# Reading a minibinder interface on a DUF35 protein

The target is a bacterial DUF35 domain-containing protein, or possibly one domain of it, and the binder is a 64-residue helical miniprotein. All structures and outcomes here come from computer modelling, not from laboratory measurement.

Target sequence: MKSEMMKKLEQVAFERTKPFCYGCYRQAPTGVCLSCGSDDLMRELPGAGVEYGLNWVIEHILREELTPVDLEAEFESSMEGCYADETQIGFIKVNTLWAIQQLDPTAWDMAKQEWVDSEEQEERIMTFDNGSTYYKVEDLESLE

Starting binder: LDEEMLDILWSEAYAGKDNYSDAELKSMSNSQYMGAFFKANPEMKARYDRLYEMARQEYEAENQ

The binder starts out resting mainly on its helices 1 and 4. On helix 1, Y14 lies against a helical patch of the target, W10 reaches target F14 and the P29–G31 loop, and D7 and S11 make polar contacts. On helix 4, Y48, Y52 and Y59 line the target surface around T30, L34 and S35, while E62 pairs with target R26.

Each trial edits the working design, the best so far, and is compared with it. Edits always refer to binder residues.

## Trial 1

What does Y14N/R56F do, on helices 1 and 4?

Prediction: The modelled interface deteriorates sharply, and the binder has no reliable placement. Binder Y14 covers target E10, Q11, F14 and L54, whereas R56 only grazes target L34. Small, polar asparagine probably cannot replace the ring, though the two edits are not separated.

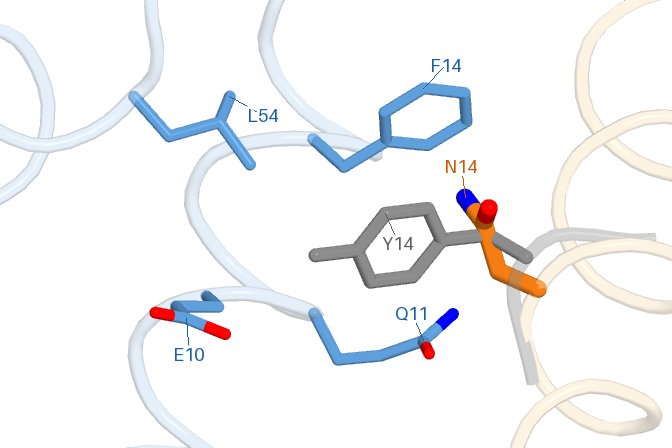
Y14N overlaid on the earlier pose, with the old side chain gray, the new one orange, and target E10, Q11, F14 and L54 blue. In every panel, a dashed line is a polar contact in that particular model; only those that persist from model to model count as bonds in the text.

## Trial 2

How does E3V/E62R fare, near the two ends of the chain?

Prediction: It is computed to be strongly unfavorable, leaving the binding mode uncertain. E3 only brushes target Q27 and P29, but E62 forms a salt bridge with target R26. Reversing that charge could turn attraction into repulsion, although the valine may also contribute.

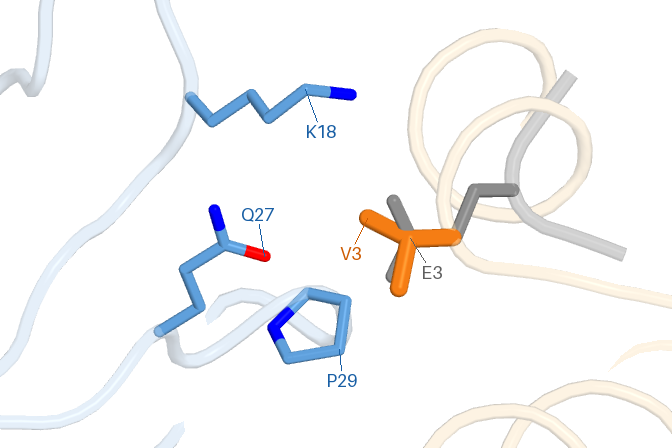
E3V near target K18, Q27 and P29.

## Trial 3

What follows from D22N, on helix 2?

Prediction: The modelled interface deteriorates. D22 lightly touches target M1 and K2, and asparagine keeps no lasting contact. A weak attraction to the lysine may be lost with the negative charge.

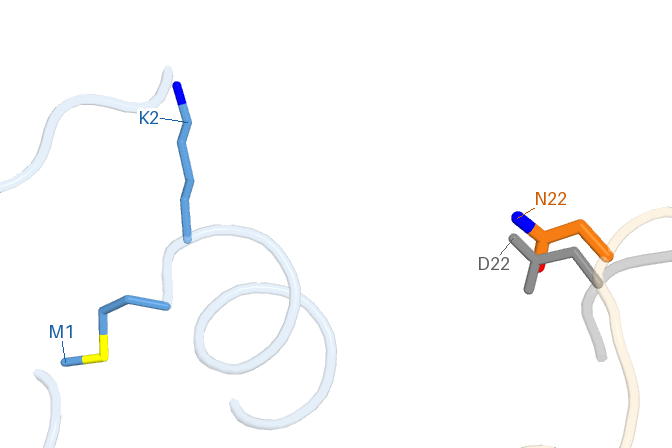
D22N near target M1 and K2.

## Trial 4

What happens with Y14R/Y59F, on helices 1 and 4?

Prediction: The pair is computed to be very unfavorable, and no trustworthy pose emerges. Arginine replaces the ring beside target F14 and L54 with a flexible, charged chain. Phenylalanine lacks the hydroxyl that lets Y59 hydrogen-bond to target S35. Either change could matter.

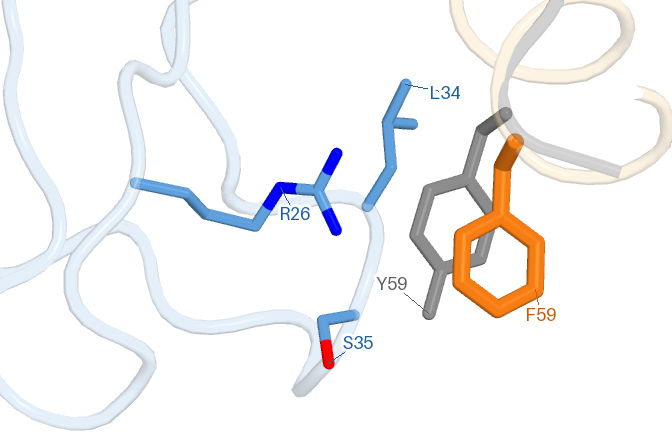
Y59F overlaid on the earlier pose, beside target R26, L34 and S35.

## Trial 5

How does the interface respond to A15L/Y48T, also on helices 1 and 4?

Prediction: It deteriorates greatly in the model, with no dependable docking. Y48 rests on target T30 and hydrogen-bonds to its backbone, a reach threonine probably lacks. Leucine also adds bulk where A15 just meets target Q11.

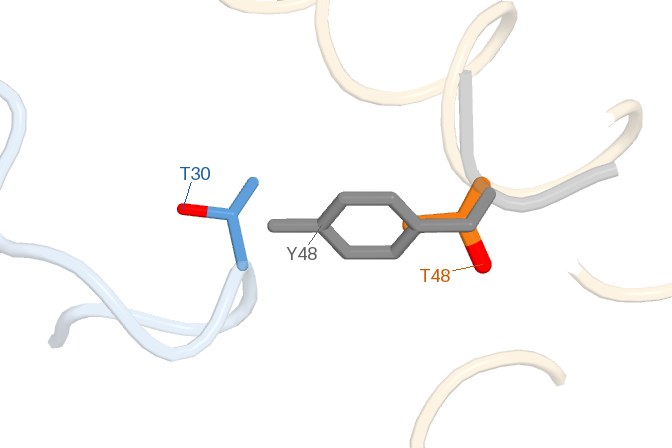
Y48T overlaid on the earlier pose, beside target T30.

## Trial 6

What comes of L1M/A55W, at the N-terminus and on helix 4?

Prediction: The result is computed to be highly unfavorable, and the binder's position becomes unclear. L1 sits against target P29, and A55 skims target T30 and L34. Methionine is a mild substitution, so crowding by tryptophan is the likelier, though unproven, cause.

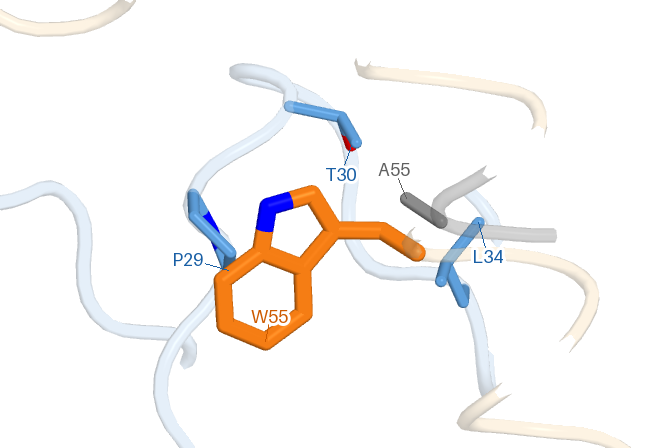
A55W near target P29, T30 and L34.

## Trial 7

What if helix 4 carries Y59L/E62D?

Prediction: The modelled interface deteriorates. Leucine still touches target L34 but gives up tyrosine's contacts with target R26 and S35. Aspartate keeps the charge of E62 yet loses its salt bridge to target R26. Both side chains seem too short for the original contacts.

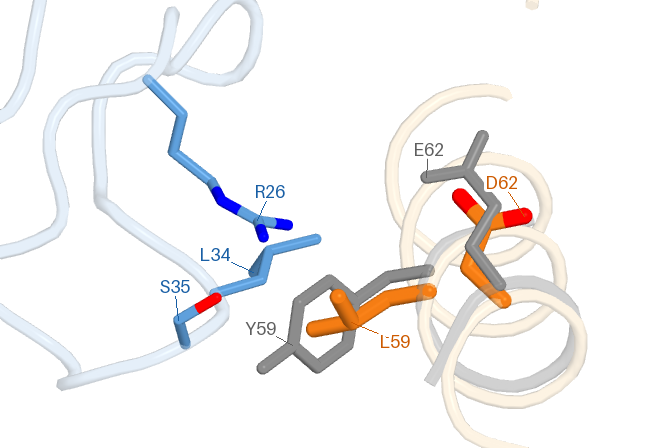
Y59L/E62D beside target R26, L34 and S35.

## Trial 8

What does Y59N do by itself?

Prediction: It is computed to be strongly unfavorable. Asparagine hydrogen-bonds to target R26 and touches target L34, but contact with target S35 disappears. The binder shifts, and its S11 loses the hydrogen bond to target E15. A new polar contact apparently cannot make up for a broad ring.

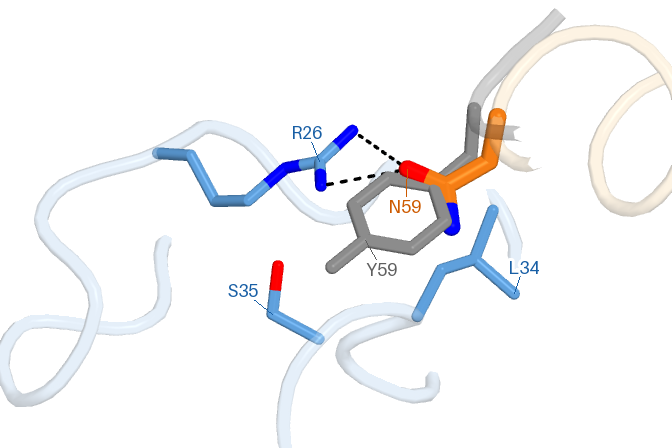
Y59N beside target R26, L34 and S35.

## Trial 9

How does Y14F fare, on helix 1?

Prediction: The modelled interface improves, and Y14F enters the working design. Phenylalanine meets the same target residues as tyrosine: E10, Q11, F14 and L54. The contacts therefore do not explain the gain, but the partly nonpolar patch may suit a ring with no hydroxyl to bury.

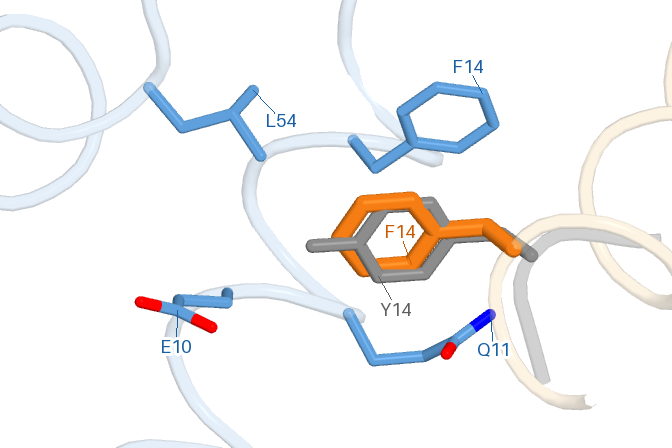
Y14F beside target E10, Q11, F14 and L54.

## Trial 10

What is the effect of Y52R/E62D, both on helix 4?

Prediction: The modelled interface deteriorates severely, with no credible pose. Y52 lies across target T30 and L34, a surface that probably suits a ring better than a charge. E62 now only grazes target R26, which points toward Y52R without isolating it.

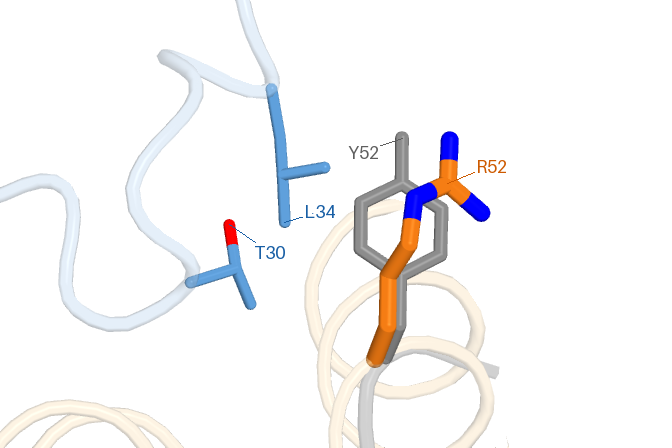
Y52R overlaid on the earlier pose, beside target T30 and L34.

## Trial 11

Where does D7S/Y59K, on helices 1 and 4, lead?

Prediction: It is computed to be very unfavorable, and the binder cannot be placed with confidence. Serine cannot reproduce the salt bridge from D7 to target K18. Lysine removes the ring lying on target R26, L34 and S35 and may repel the arginine. Both could contribute.

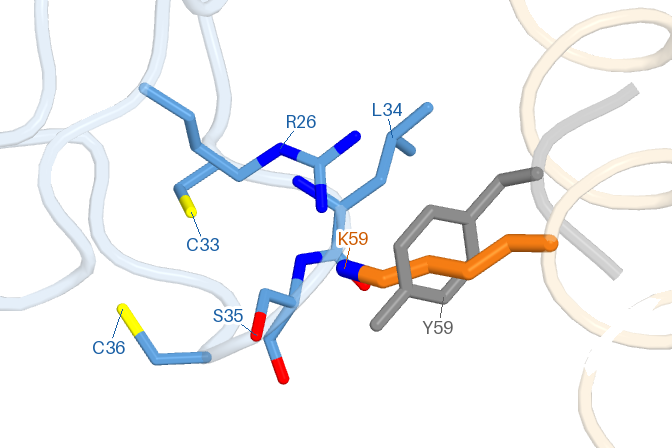
Y59K overlaid on the earlier pose, near target R26, L34 and S35.

## Trial 12

What happens when helix 3 receives S31T/G35E?

Prediction: The pair is computed to be favorable, and both edits join Y14F in the working design. S31 has no persistent target contact, whereas threonine rests against target D39 and hydrogen-bonds to it through backbone and side chain. Binder N30 now touches that aspartate too.

Position 35 makes no stable contact before or after, though replacing glycine may stiffen the helix. Neither edit is tested alone, so the gain belongs to the pair.

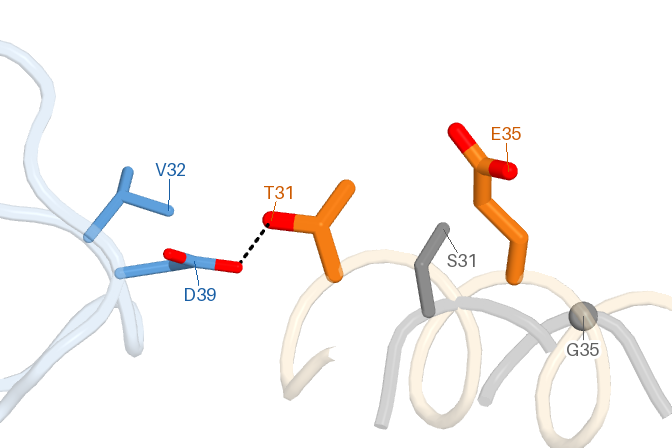
S31T/G35E near target V32 and D39.

## Trial 13

What does W10Q do, in helix 1?

Prediction: The modelled interface deteriorates drastically, leaving no reliable pose. Tryptophan spans target F14, T30 and G31 and hydrogen-bonds to the backbone of target P29. Glutamine can also donate a hydrogen bond, but presumably lacks the flat surface needed to bridge the target's helix and loop.

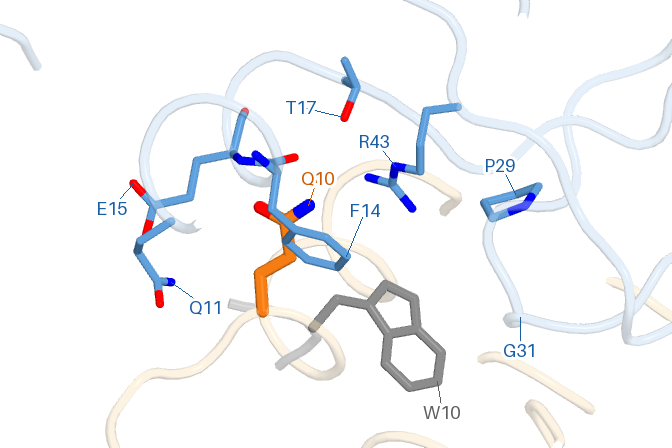
W10Q overlaid on the earlier pose, near target Q11, F14, E15, P29 and G31.

## Trial 14

And W10Q/A15R, both on helix 1?

Prediction: This is computed to be strongly unfavorable, with the placement again unresolved. A15 only brushes target Q11, and a long arginine there brings no evident rescue. Losing the tryptophan's contacts could account for the result, as trial 13 shows.

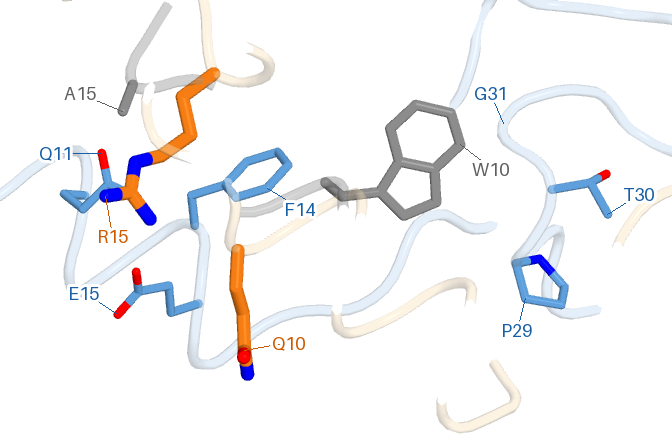
W10Q/A15R overlaid on the earlier pose, near target Q11, F14, E15 and P29–G31.

## Trial 15

What about S27A, on helix 2?

Prediction: The modelled interface is essentially unchanged, and the working design keeps its serine. Neither side chain makes lasting contact with the target, so the hydroxyl seems to matter little.

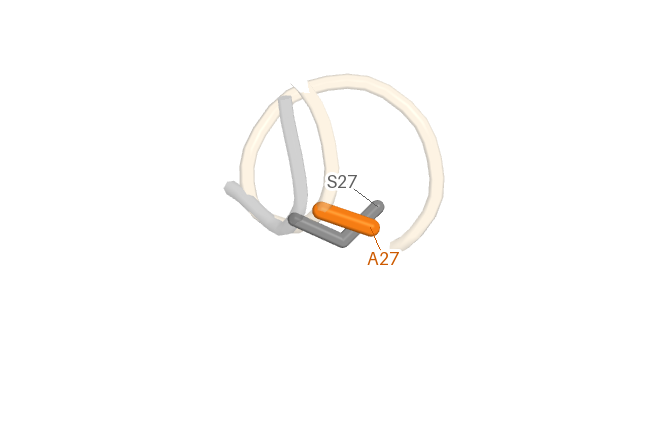
S27A, with no target residue close enough to draw.

## Trial 16

How does W10Q/Y52F fare, on helices 1 and 4?

Prediction: The modelled interface deteriorates steeply, and no convincing pose remains. Phenylalanine retains the kind of ring that Y52 lays on target T30 and L34. However, W10Q is damaging enough alone to mask whatever Y52F does.

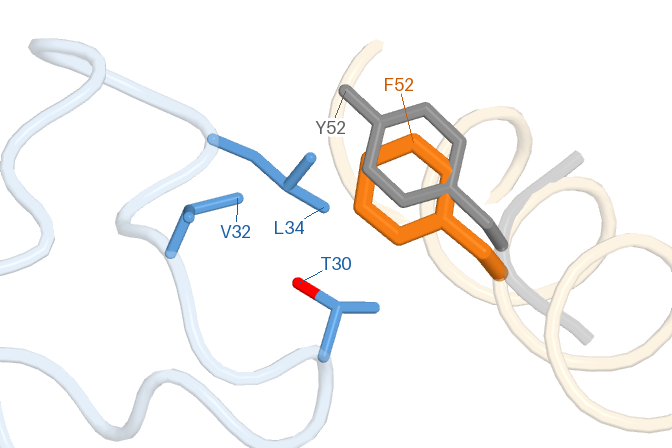
Y52F overlaid on the earlier pose, near target T30, V32 and L34.

## Trial 17

What follows from A13M, on helix 1?

Prediction: The edit is computed to be unfavorable. Neither alanine nor methionine holds a contact with the target, so the contacts offer no explanation. The larger side chain might disturb the binder's own packing.

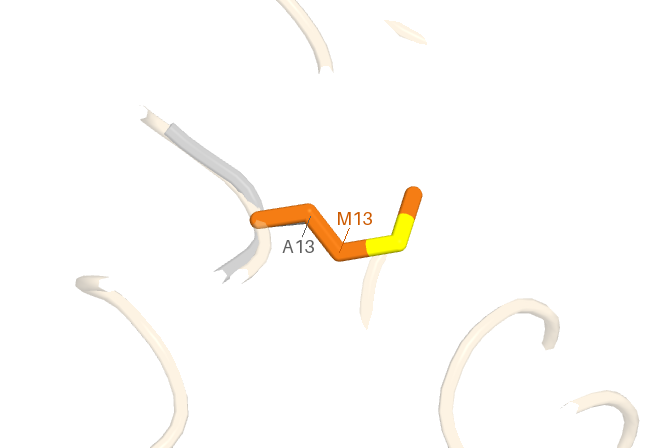
A13M, with no target residue close enough to draw.

## Trial 18

What happens with W10Q/E12Q, on the same helix?

Prediction: The modelled interface deteriorates greatly. The binder shifts, and its Q10 touches target F14 and hydrogen-bonds to target E15, abandoning the loop. Position 12 has no stable contact either way.

Binder M5 gains target T30, and binder L6 and L9 gain target F14. However, binder L1 and L6 leave target P29, and D7 loses its salt bridge to target K18. The new contacts appear to be a poor exchange.

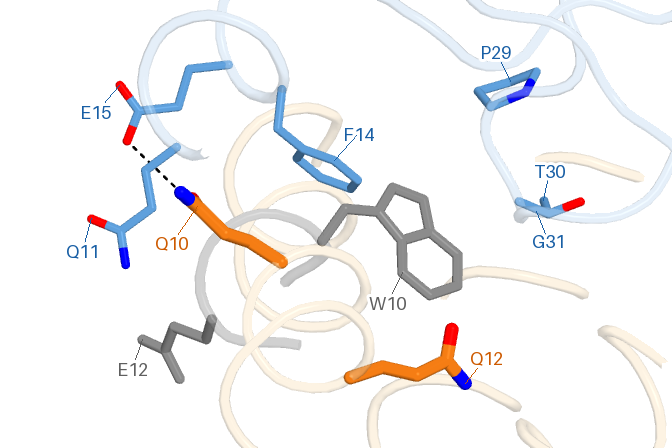
W10Q/E12Q near target Q11, F14, E15 and P29–G31.

## Trial 19

What does F14H/Y59I do, on helices 1 and 4?

Prediction: It is computed to be highly unfavorable. The smaller, more polar histidine keeps target Q11 and F14 but loses E10 and L54. Isoleucine keeps target L34 but loses R26 and S35. New hydrogen bonds from binder S11 and the A15 backbone to target Q11 apparently cannot offset the reduced coverage.

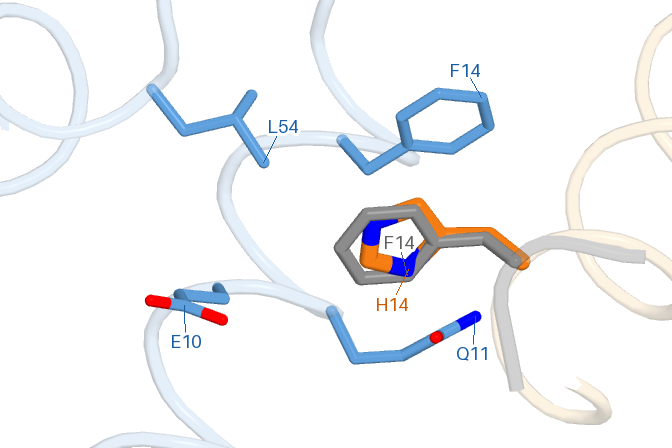
F14H beside target E10, Q11, F14 and L54.

## The final design

The best design overall is Y14F/S31T/G35E. Its modelled interface is confidently placed and greatly improved over the start.

Final binder: LDEEMLDILWSEAFAGKDNYSDAELKSMSNTQYMEAFFKANPEMKARYDRLYEMARQEYEAENQ

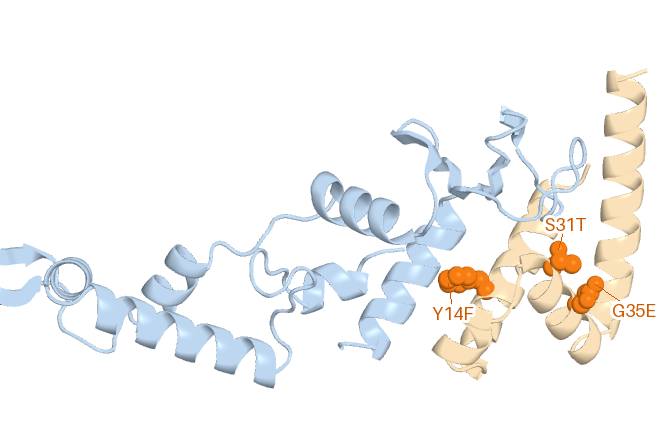
The final complex, with the target pale blue, the binder pale orange and the side chains changed from the start as orange spheres.

## What this target wants

The predictions favor broad aromatic side chains across the target's helical patch and neighboring loop. Binder W10 bridges target F14 and P29–G31, and every variant with glutamine there fares much worse. At binder position 14, phenylalanine is preferred to tyrosine against target F14 and L54.

On helix 4, they favor keeping Y48, Y52 and Y59 along target T30, L34, S35 and R26. The evidence is clearest for Y59, since the other two change only in paired edits.

Around this core, the favored design keeps nonpolar L1 and L6 on target P29, acidic D7 opposite target K18, and S11 hydrogen-bonded to target Q11 and E15. Helix 3 extends the interface: T31, introduced with E35, offers a hydroxyl to target D39, while binder N30 and M34 meet target G31.

The predictions argue against trading the interface rings for smaller or charged side chains, neutralizing binder D22, or enlarging A13 to methionine. More tentatively, they discourage bulk at binder positions 15 and 55 and positive charge facing target R26.